The target is deoxynucleoside monophosphate kinase from Streptomyces, with the sequence: MQNIGIIGRARSGKDTAGQWLVENREYRRIGFADPLKEAALKLDPIVCAQSHYSLSMVVRGDGWERAKDEFPEVRRILQELGAAVRAIDEDFWLRAAMKRVLEANEAGIPVVITDVRYPNEVDSLHRAGFALLYLHRPGTPQLDHESERLGPAAADHLICNDRSIRDLHDELALFHDRATRGALLTTGVA

The starting design is a 63-residue minibinder, with the sequence: MNFTLEEKEKILKELDELKEKVEEKYGKEKAQGVFTKKNPAEISDSKMRIYVMAKKILEEALN

Predicted complex (target, then binder):
């Protein structure tokens, strides 16, 4: 059993790669943000005073992305609540996500995480024995040069997503076969 | 979700630190509003509402 983290910029194809693993290798997708989103849904605050709509109502109706765009209180809650908990316990959300990884692994289910962005997340995943894949897509817009510091050197393997979706799937299959056989060591990460 | 005894002890310490932080920033009277079992909707101050939600999350982790 081999857990996988996928690193890459927006529109690199991370979600496509993660979905392929879910559908073709029986992976479960877990996000670092999932514990925060679940906690917010359990608390189910009112996010529109006029309509008395709760968070669960707007997320169920519109999904997370549209709810954040239409209801400023949704975006504010996620940002401020995440930060408030992290200010007290820097690793709280990371530990919560890793417990979900452990629960899936205890059920015999391998995990893919596709929202890896920062060095502390990379370090946490490596300590947990994840195989890290960097997914590169030429022509992706560059807006934040600091996020480029998580380049291919942060990962164990590189896939260049510059061809067809079938080519991406073929490369994912090879990566997965090697990673699960314990043969994948390609980046010099100790 | 099950935490080890060590993790639960850390969460209890974090709740104490949250109380101290709120007391330092807002005074003891408002800190009681964070650490009573109030519904977040009952808190008119939007920042205090976030702290009540944070407290409930940390308390849930103990169970």
């Amino acid at each position: 059993m081999q857990n996988i983290g996928i690193i890459g910029r927006a529109r690199s194809g991370k979600d496509t790669a993660g979905q392929w693993l879910v559908e073709n290798r029986e992976y479960r997708r877990i996000g670092f943000a999932d514990p925060l989103k679940e906690a917010a849904l359990k608390l189910d605050p009112i996010v529109c005073a006029q309509s008395h709509y709760s968070l669960s109502m707007v997320v169920r109706g519109d999904g997370w992305e549209r709810a954040k765009d239409e209801f400023p209180e949704v975006r504010r809650i996620l940002q401020e609540l995440g930060a408030a908990v992290r200010a007290i316990d820097e690793d709280f959300w990371l530990r919560a996500a890793m417990k979900r990884v452990l629960e899936a692994n205890e059920a015999g289910i391998p995990v893919v995480i596709t929202d890896v962005r920062y060095p502390n997340e990379v370090d946490s995943l490596h300590r947990a024995g994840f195989a890290l894949l960097y997914l590169h897509r030429p022509g992706t817009p560059q807006l934040d040069h600091e996020s480029e510091r998580l380049g291919p050197a942060a990962a164990d393997h590189l896939i260049c997503n510059d061809r067809s979706i079938r080519d991406l799937h073929d490369e994912l299959a090879l990566f997965h076969d090697r990673a699960t056989r314990g043969a994948l060591l390609t980046t010099g990460v100790a | 979700m099950n935490f080890t005894l060590e993790e639960k002890e850390k969460i209890l310490k974090e709740l104490d630190e949250l109380k101290e932080k709120v007391e330092e920033k807002y005074g003891k009277e408002k800190a009681q509003g964070v650490f009573t079992k109030k519904n977040p909707a009952e808190i008119s101050d939007s920042k205090m509402r976030i702290y009540v939600m944070a407290k409930k999350i940390l308390e849930e982790a103990l169970n």

The site is a largely helical surface of the kinase. Its hydrophobic centre includes Leu43, Pro45, Ile77, Leu81, Val85, Ile88, Phe92 and Trp93, and its rim carries the charges of Lys42, Glu73, Arg76 and Glu80. The starting binder lays its second helix across this surface, while its first helix reaches the target's Ile88. All structures and outcomes described here are computed, and none has been tested by experiment. Each design is made from, and compared with, the best sequence so far, called the baseline.

The first mutation, E14H, replaces a glutamate in the binder's first helix that rests against target Ile88. The predicted outcome for engagement of the target is essentially no change. His14 keeps that contact, forms a hydrogen bond to the backbone of Ile88 and also touches target Asp89. These additions may be worth little because an exposed hydrogen bond competes with water. The starting design remains the baseline.

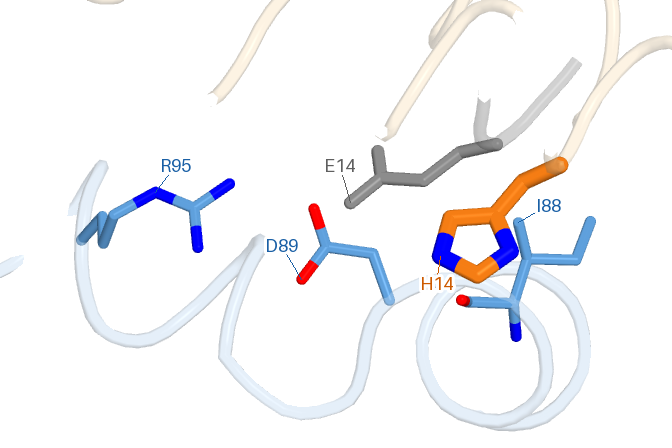
E14H is shown beside target Ile88, Asp89 and Arg95, with the old side chain in gray, the new one in orange and the target's residues in blue. Each close-up shows one of several predicted models, with close polar atoms joined by dashes; the text counts only contacts that most of the models share.

A54H enlarges an alanine in the second helix that only grazes target Leu81, Ala84 and Val85. The variant is predicted to bind about as well as the baseline, and is not kept. It adopts a different pose, however, in which His54 lies against target Gly151, Pro152 and Ala153 and hydrogen bonds to the backbone of Ala153. The similar outcome is therefore no evidence that histidine fits the original site.

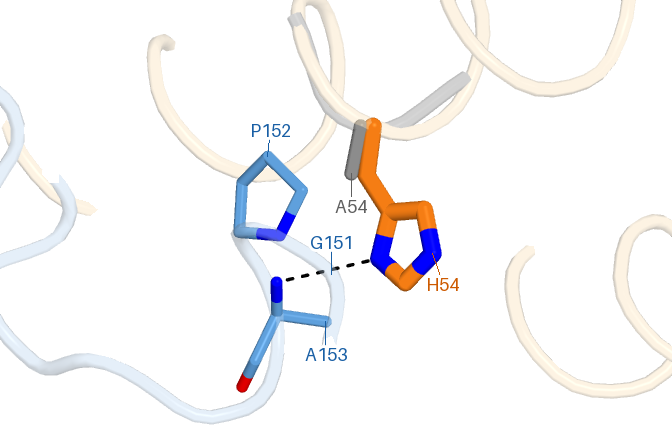
A54H is shown with target Gly151, Pro152 and Ala153, the old binder laid onto the new pose.

The next design combines E7Y and M53V. In the binder, Glu7 has no consistent contact with the target, whereas Met53 lies against the target's Leu43, Pro45 and Leu81. Compared with the baseline, the pair produces far looser predicted binding and is discarded. The binder can no longer be placed with confidence. Loss of the methionine contacts is a plausible cause, although this design alone cannot separate the two mutations.

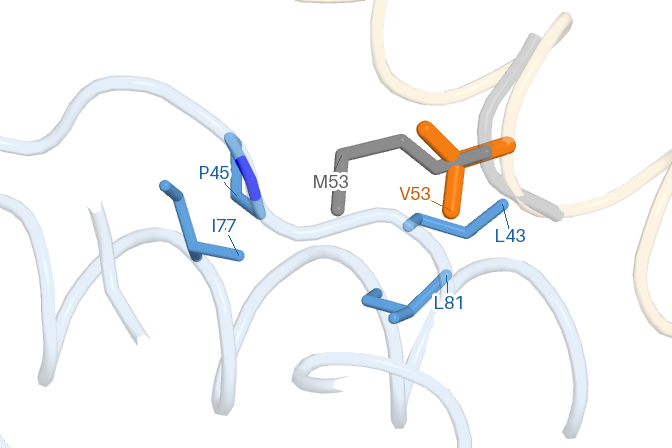
M53V is shown with target Leu43, Pro45, Ile77 and Leu81.

Made alone, M53V alters the same contact with target Leu43, Pro45 and Leu81 while leaving binder Glu7 in place. It is expected to weaken binding greatly, and again no reliable pose emerges. This mutation is thus sufficient to account for the preceding loss. Valine is shorter than methionine and branches next to the backbone, so it probably cannot reach as far, and it is also less favorable in a helix.

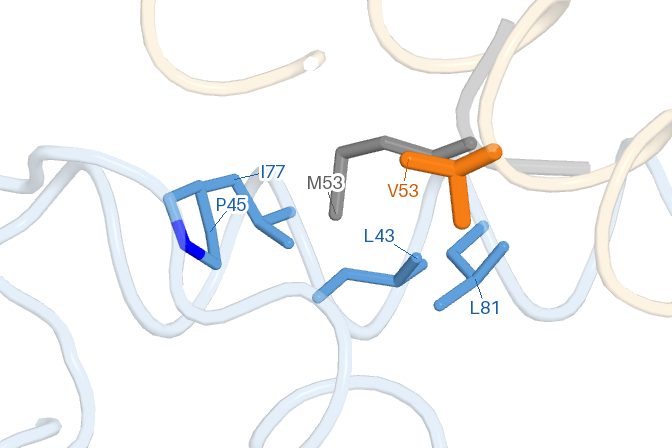
The single mutation M53V is shown among target Leu43, Pro45, Ile77 and Leu81.

I57D changes an isoleucine one turn further along the second helix, which sits among target Ala39, Leu43, Leu81, Phe92 and Trp93. Prediction places the variant far below the baseline, with no dependable bound arrangement. The likely reason is that aspartate removes hydrophobic surface and brings a charge into a nonpolar pocket, where little could compensate for the water it must shed.

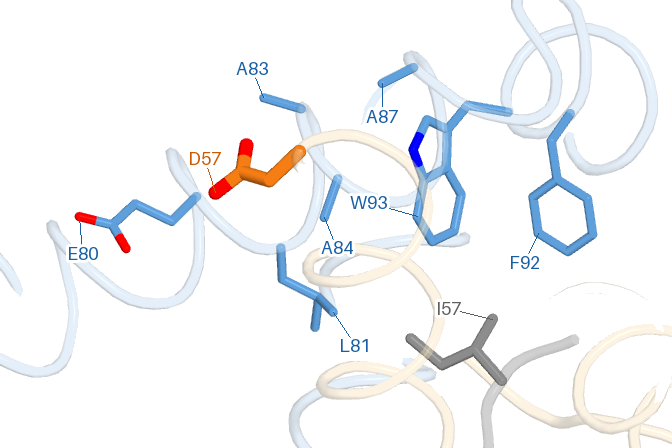
I57D is shown with target Glu80, Leu81, Ala83, Ala84, Ala87, Phe92 and Trp93, the variant laid onto the earlier design's pose.

A54Y returns to the binder alanine that lightly brushes target Leu81, Ala84 and Val85. The computed outcome for engagement of the target is a large loss, and the position of the binder becomes uncertain. Neither histidine nor tyrosine yields the original pose with confidence, which suggests that the helix passes too close to the target here to admit a ring.

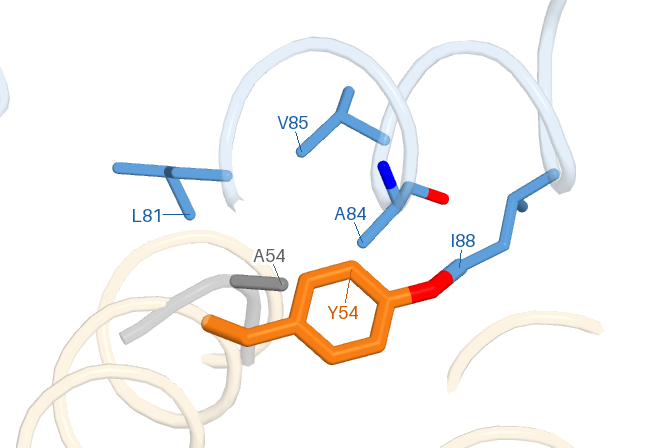
A54Y is shown with target Leu81, Ala84, Val85 and Ile88.

I57F puts an aromatic side chain in place of the isoleucine enclosed by target Ala39, Leu43, Leu81, Phe92 and Trp93. The variant is predicted to bind worse than the baseline, and it has no well-defined pose. The loss is smaller than with aspartate, as would follow if phenylalanine suits the nonpolar character of the pocket but not its size or shape.

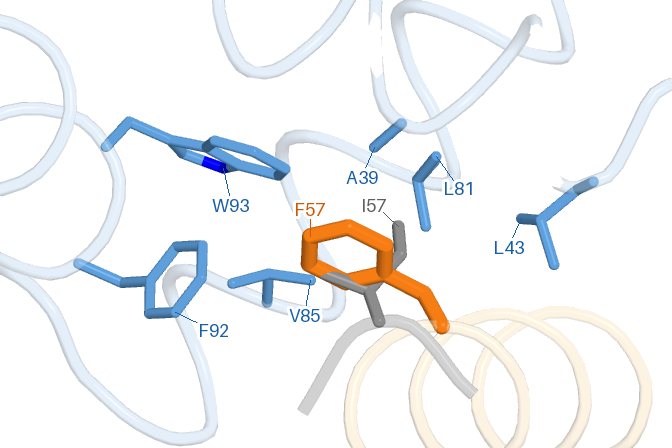
I57F is shown among target Ala39, Leu43, Leu81, Val85, Phe92 and Trp93.

R49N is next paired with I57D. Binder Arg49 forms a salt bridge with target Glu73 while lying near the like charge of target Arg76, and binder Ile57 occupies the pocket just described. Together the mutations produce far looser modelled binding than the baseline, without a trustworthy pose. Because I57D causes a large loss by itself, all that can be said of R49N is that it does not rescue the design.

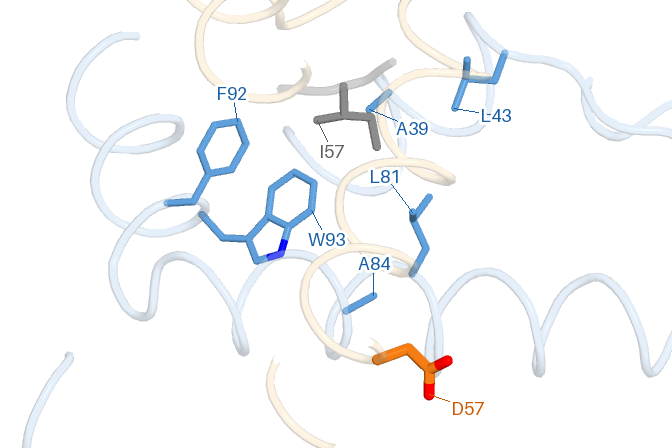
I57D is shown with target Ala39, Leu43, Leu81, Ala84, Phe92 and Trp93, the variant laid onto the earlier design's pose.

I50L substitutes an isomer for the second-helix isoleucine that contacts target Ile77, Glu80 and Leu81. It is expected to weaken binding, and the complex is no longer modelled with confidence. Leucine matches isoleucine in size and differs in where it branches, so the result suggests that this part of the target is sensitive to side-chain shape.

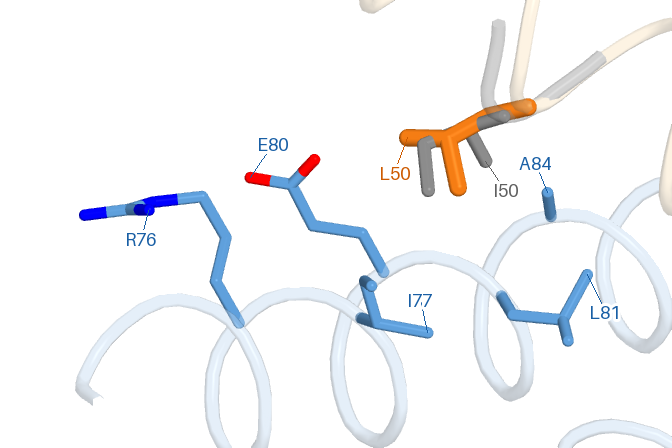
I50L is shown with target Arg76, Ile77, Glu80, Leu81 and Ala84.

M53I places isoleucine where the binder's methionine meets target Leu43, Pro45 and Leu81. Computation ranks it far below the baseline and gives no settled pose. Isoleucine is close to methionine in volume, so hydrophobic bulk alone appears insufficient. As with valine, a short, branched chain probably fails to follow the target surface.

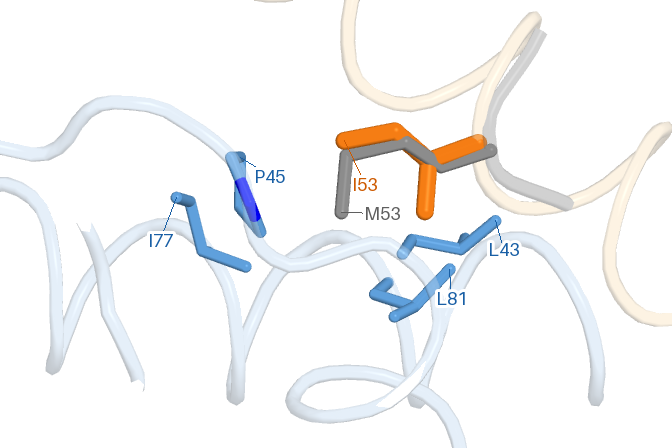
M53I is shown with target Leu43, Pro45, Ile77 and Leu81.

Another design joins E17Y with M53L. Binder Glu17 makes no lasting contact with the target, while Met53 touches the target's Leu43, Pro45 and Leu81. The predicted outcome is a large loss of engagement, with no reliable placement of the binder, so the starting design is still the baseline. Leucine favors helices, and a failure at position 53 would fit a need for methionine's reach and flexibility. Neither mutation is tested alone, however, so the cause remains open.

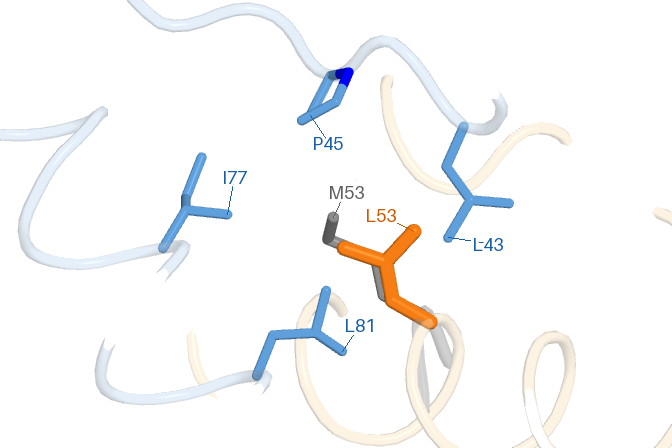
M53L is shown with target Leu43, Pro45, Ile77 and Leu81.

E9K reverses the charge of a first-helix residue that has no persistent contact with the target. The variant is predicted to bind better, and it becomes the baseline. Lys9 has no steady partner on the target either, so the contacts do not explain the gain. An effect on the binder's own helix or on longer-range electrostatics is possible.

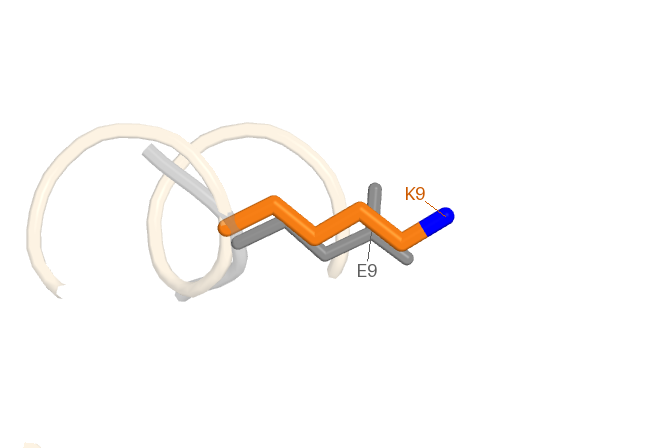
E9K is shown with the old binder laid onto the new pose and no target residue close enough to be drawn.

On this background, E23I and E29K replace two binder glutamates, one in the first helix and one in a loop, neither in regular contact with the target. Compared with the baseline, they produce tighter predicted binding, and both are carried forward with E9K. Neither new side chain engages the target, but binder Ala41 gains a contact with target Ile46. The benefit may be indirect, through a small structural adjustment or the change in net charge, and it cannot be assigned to either mutation.

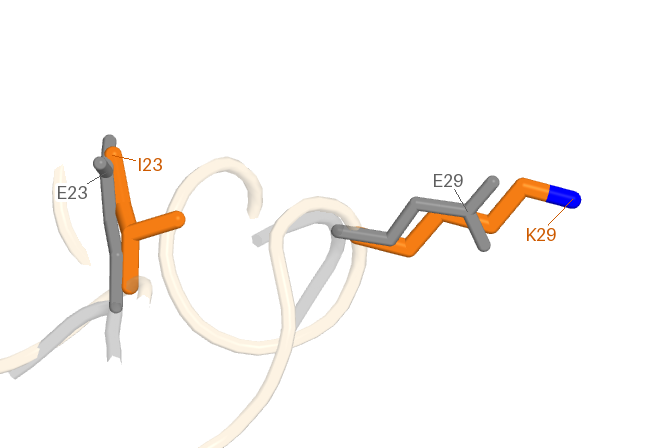
E23I and E29K are shown with no target residue near enough to be drawn.

K10Y replaces a first-helix lysine that makes only glancing contact with target Ile88. It is expected to weaken binding greatly and is not retained. No dependable pose is found, and so slight an original contact does not explain a loss of this size. Tyrosine may crowd the edge of the interface, or the lysine's charge may matter.

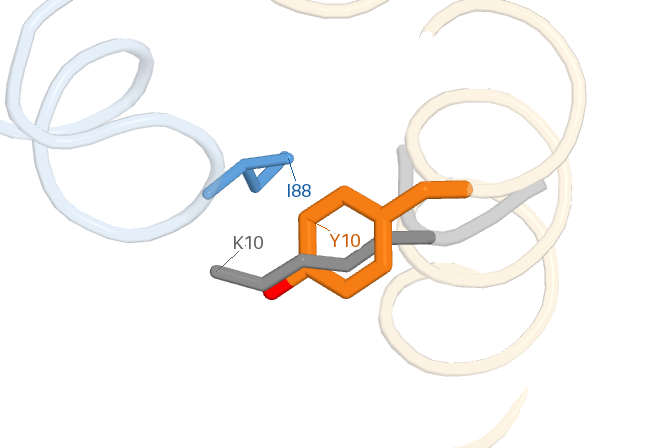
K10Y is shown beside target Ile88.

M53V is now made in the baseline carrying E9K, E23I and E29K, where the methionine still rests on target Leu43, Pro45 and Leu81. Prediction places the variant far below that baseline, once more without a credible pose, and it is set aside. The gains made elsewhere do not appear to relieve the dependence on methionine.

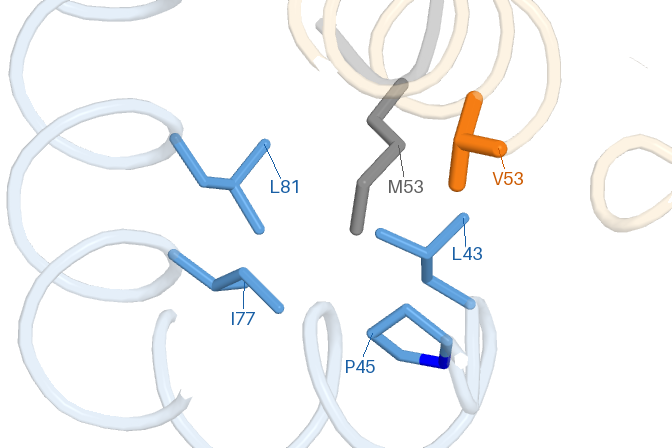
M53V is shown in this background with target Leu43, Pro45, Ile77 and Leu81.

A61E replaces an alanine near the end of the second helix that contacts target Phe92. The predicted outcome for engagement of the target is a large improvement, and the variant becomes the baseline. Glu61 still lies against Phe92, but the pose shifts. Binder Val22, Tyr26 and Phe35 gain contacts with target Asp89, Arg95 and Ile88, respectively. Meanwhile, binder Met1 and Phe3 leave target Phe92, and binder Ile11 leaves target Asp89. No salt bridge is seen for the new glutamate, so the gain probably comes from this wider rearrangement.

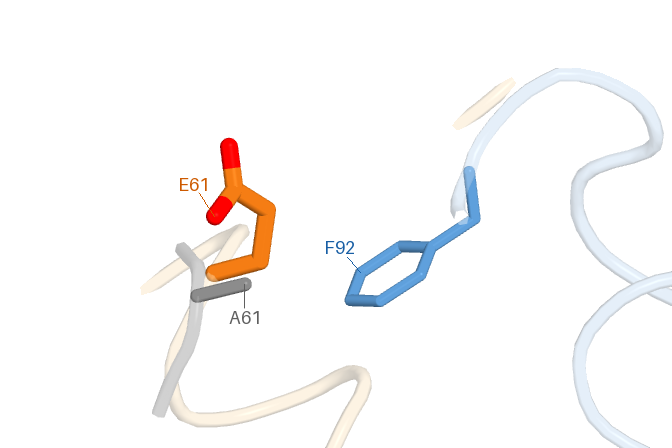
A61E is shown beside target Phe92.

The best design overall carries E9K, E23I, E29K and A61E, has a confidently modelled interface and is predicted to bind far better than the start. Its sequence is: MNFTLEEKKKILKELDELKEKVIEKYGKKKAQGVFTKKNPAEISDSKMRIYVMAKKILEEELN

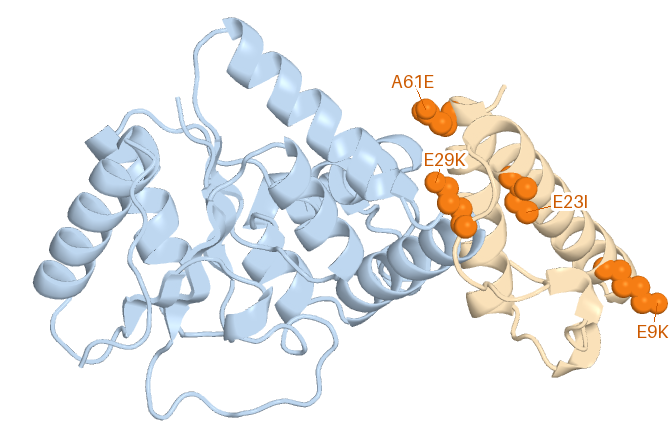
The whole final complex is shown with the target in pale blue, the binder in pale orange and the side chains that differ from the start as orange spheres.

The predictions favor a binder that presents a closely fitted hydrophobic helix face to this target. That face has isoleucine at position 50 against target Arg76, Ile77 and Glu80, methionine at 53 against Leu43, Pro45 and Leu81, a small residue at 54 against Ala84, and isoleucine at 57 in the pocket bounded by Phe92 and Trp93. Binder Tyr51, Lys56 and Leu58 extend the packing, and binder Lys47 and Glu60 form salt bridges with target Glu80 and Lys42, although none of these positions is tested by mutation. Glutamate is favored at 61, in a pose where binder Leu15, Lys19 and Phe35 gather around target Ile88, and Val22 and Tyr26 reach the target's Asp89 and Arg95. Away from the interface, the predictions favor Lys9 and the pairing of Ile23 with Lys29, for reasons that remain uncertain. They disfavor leucine at 50, branched residues at 53, aspartate or phenylalanine at 57, and tyrosine at 10 or 54.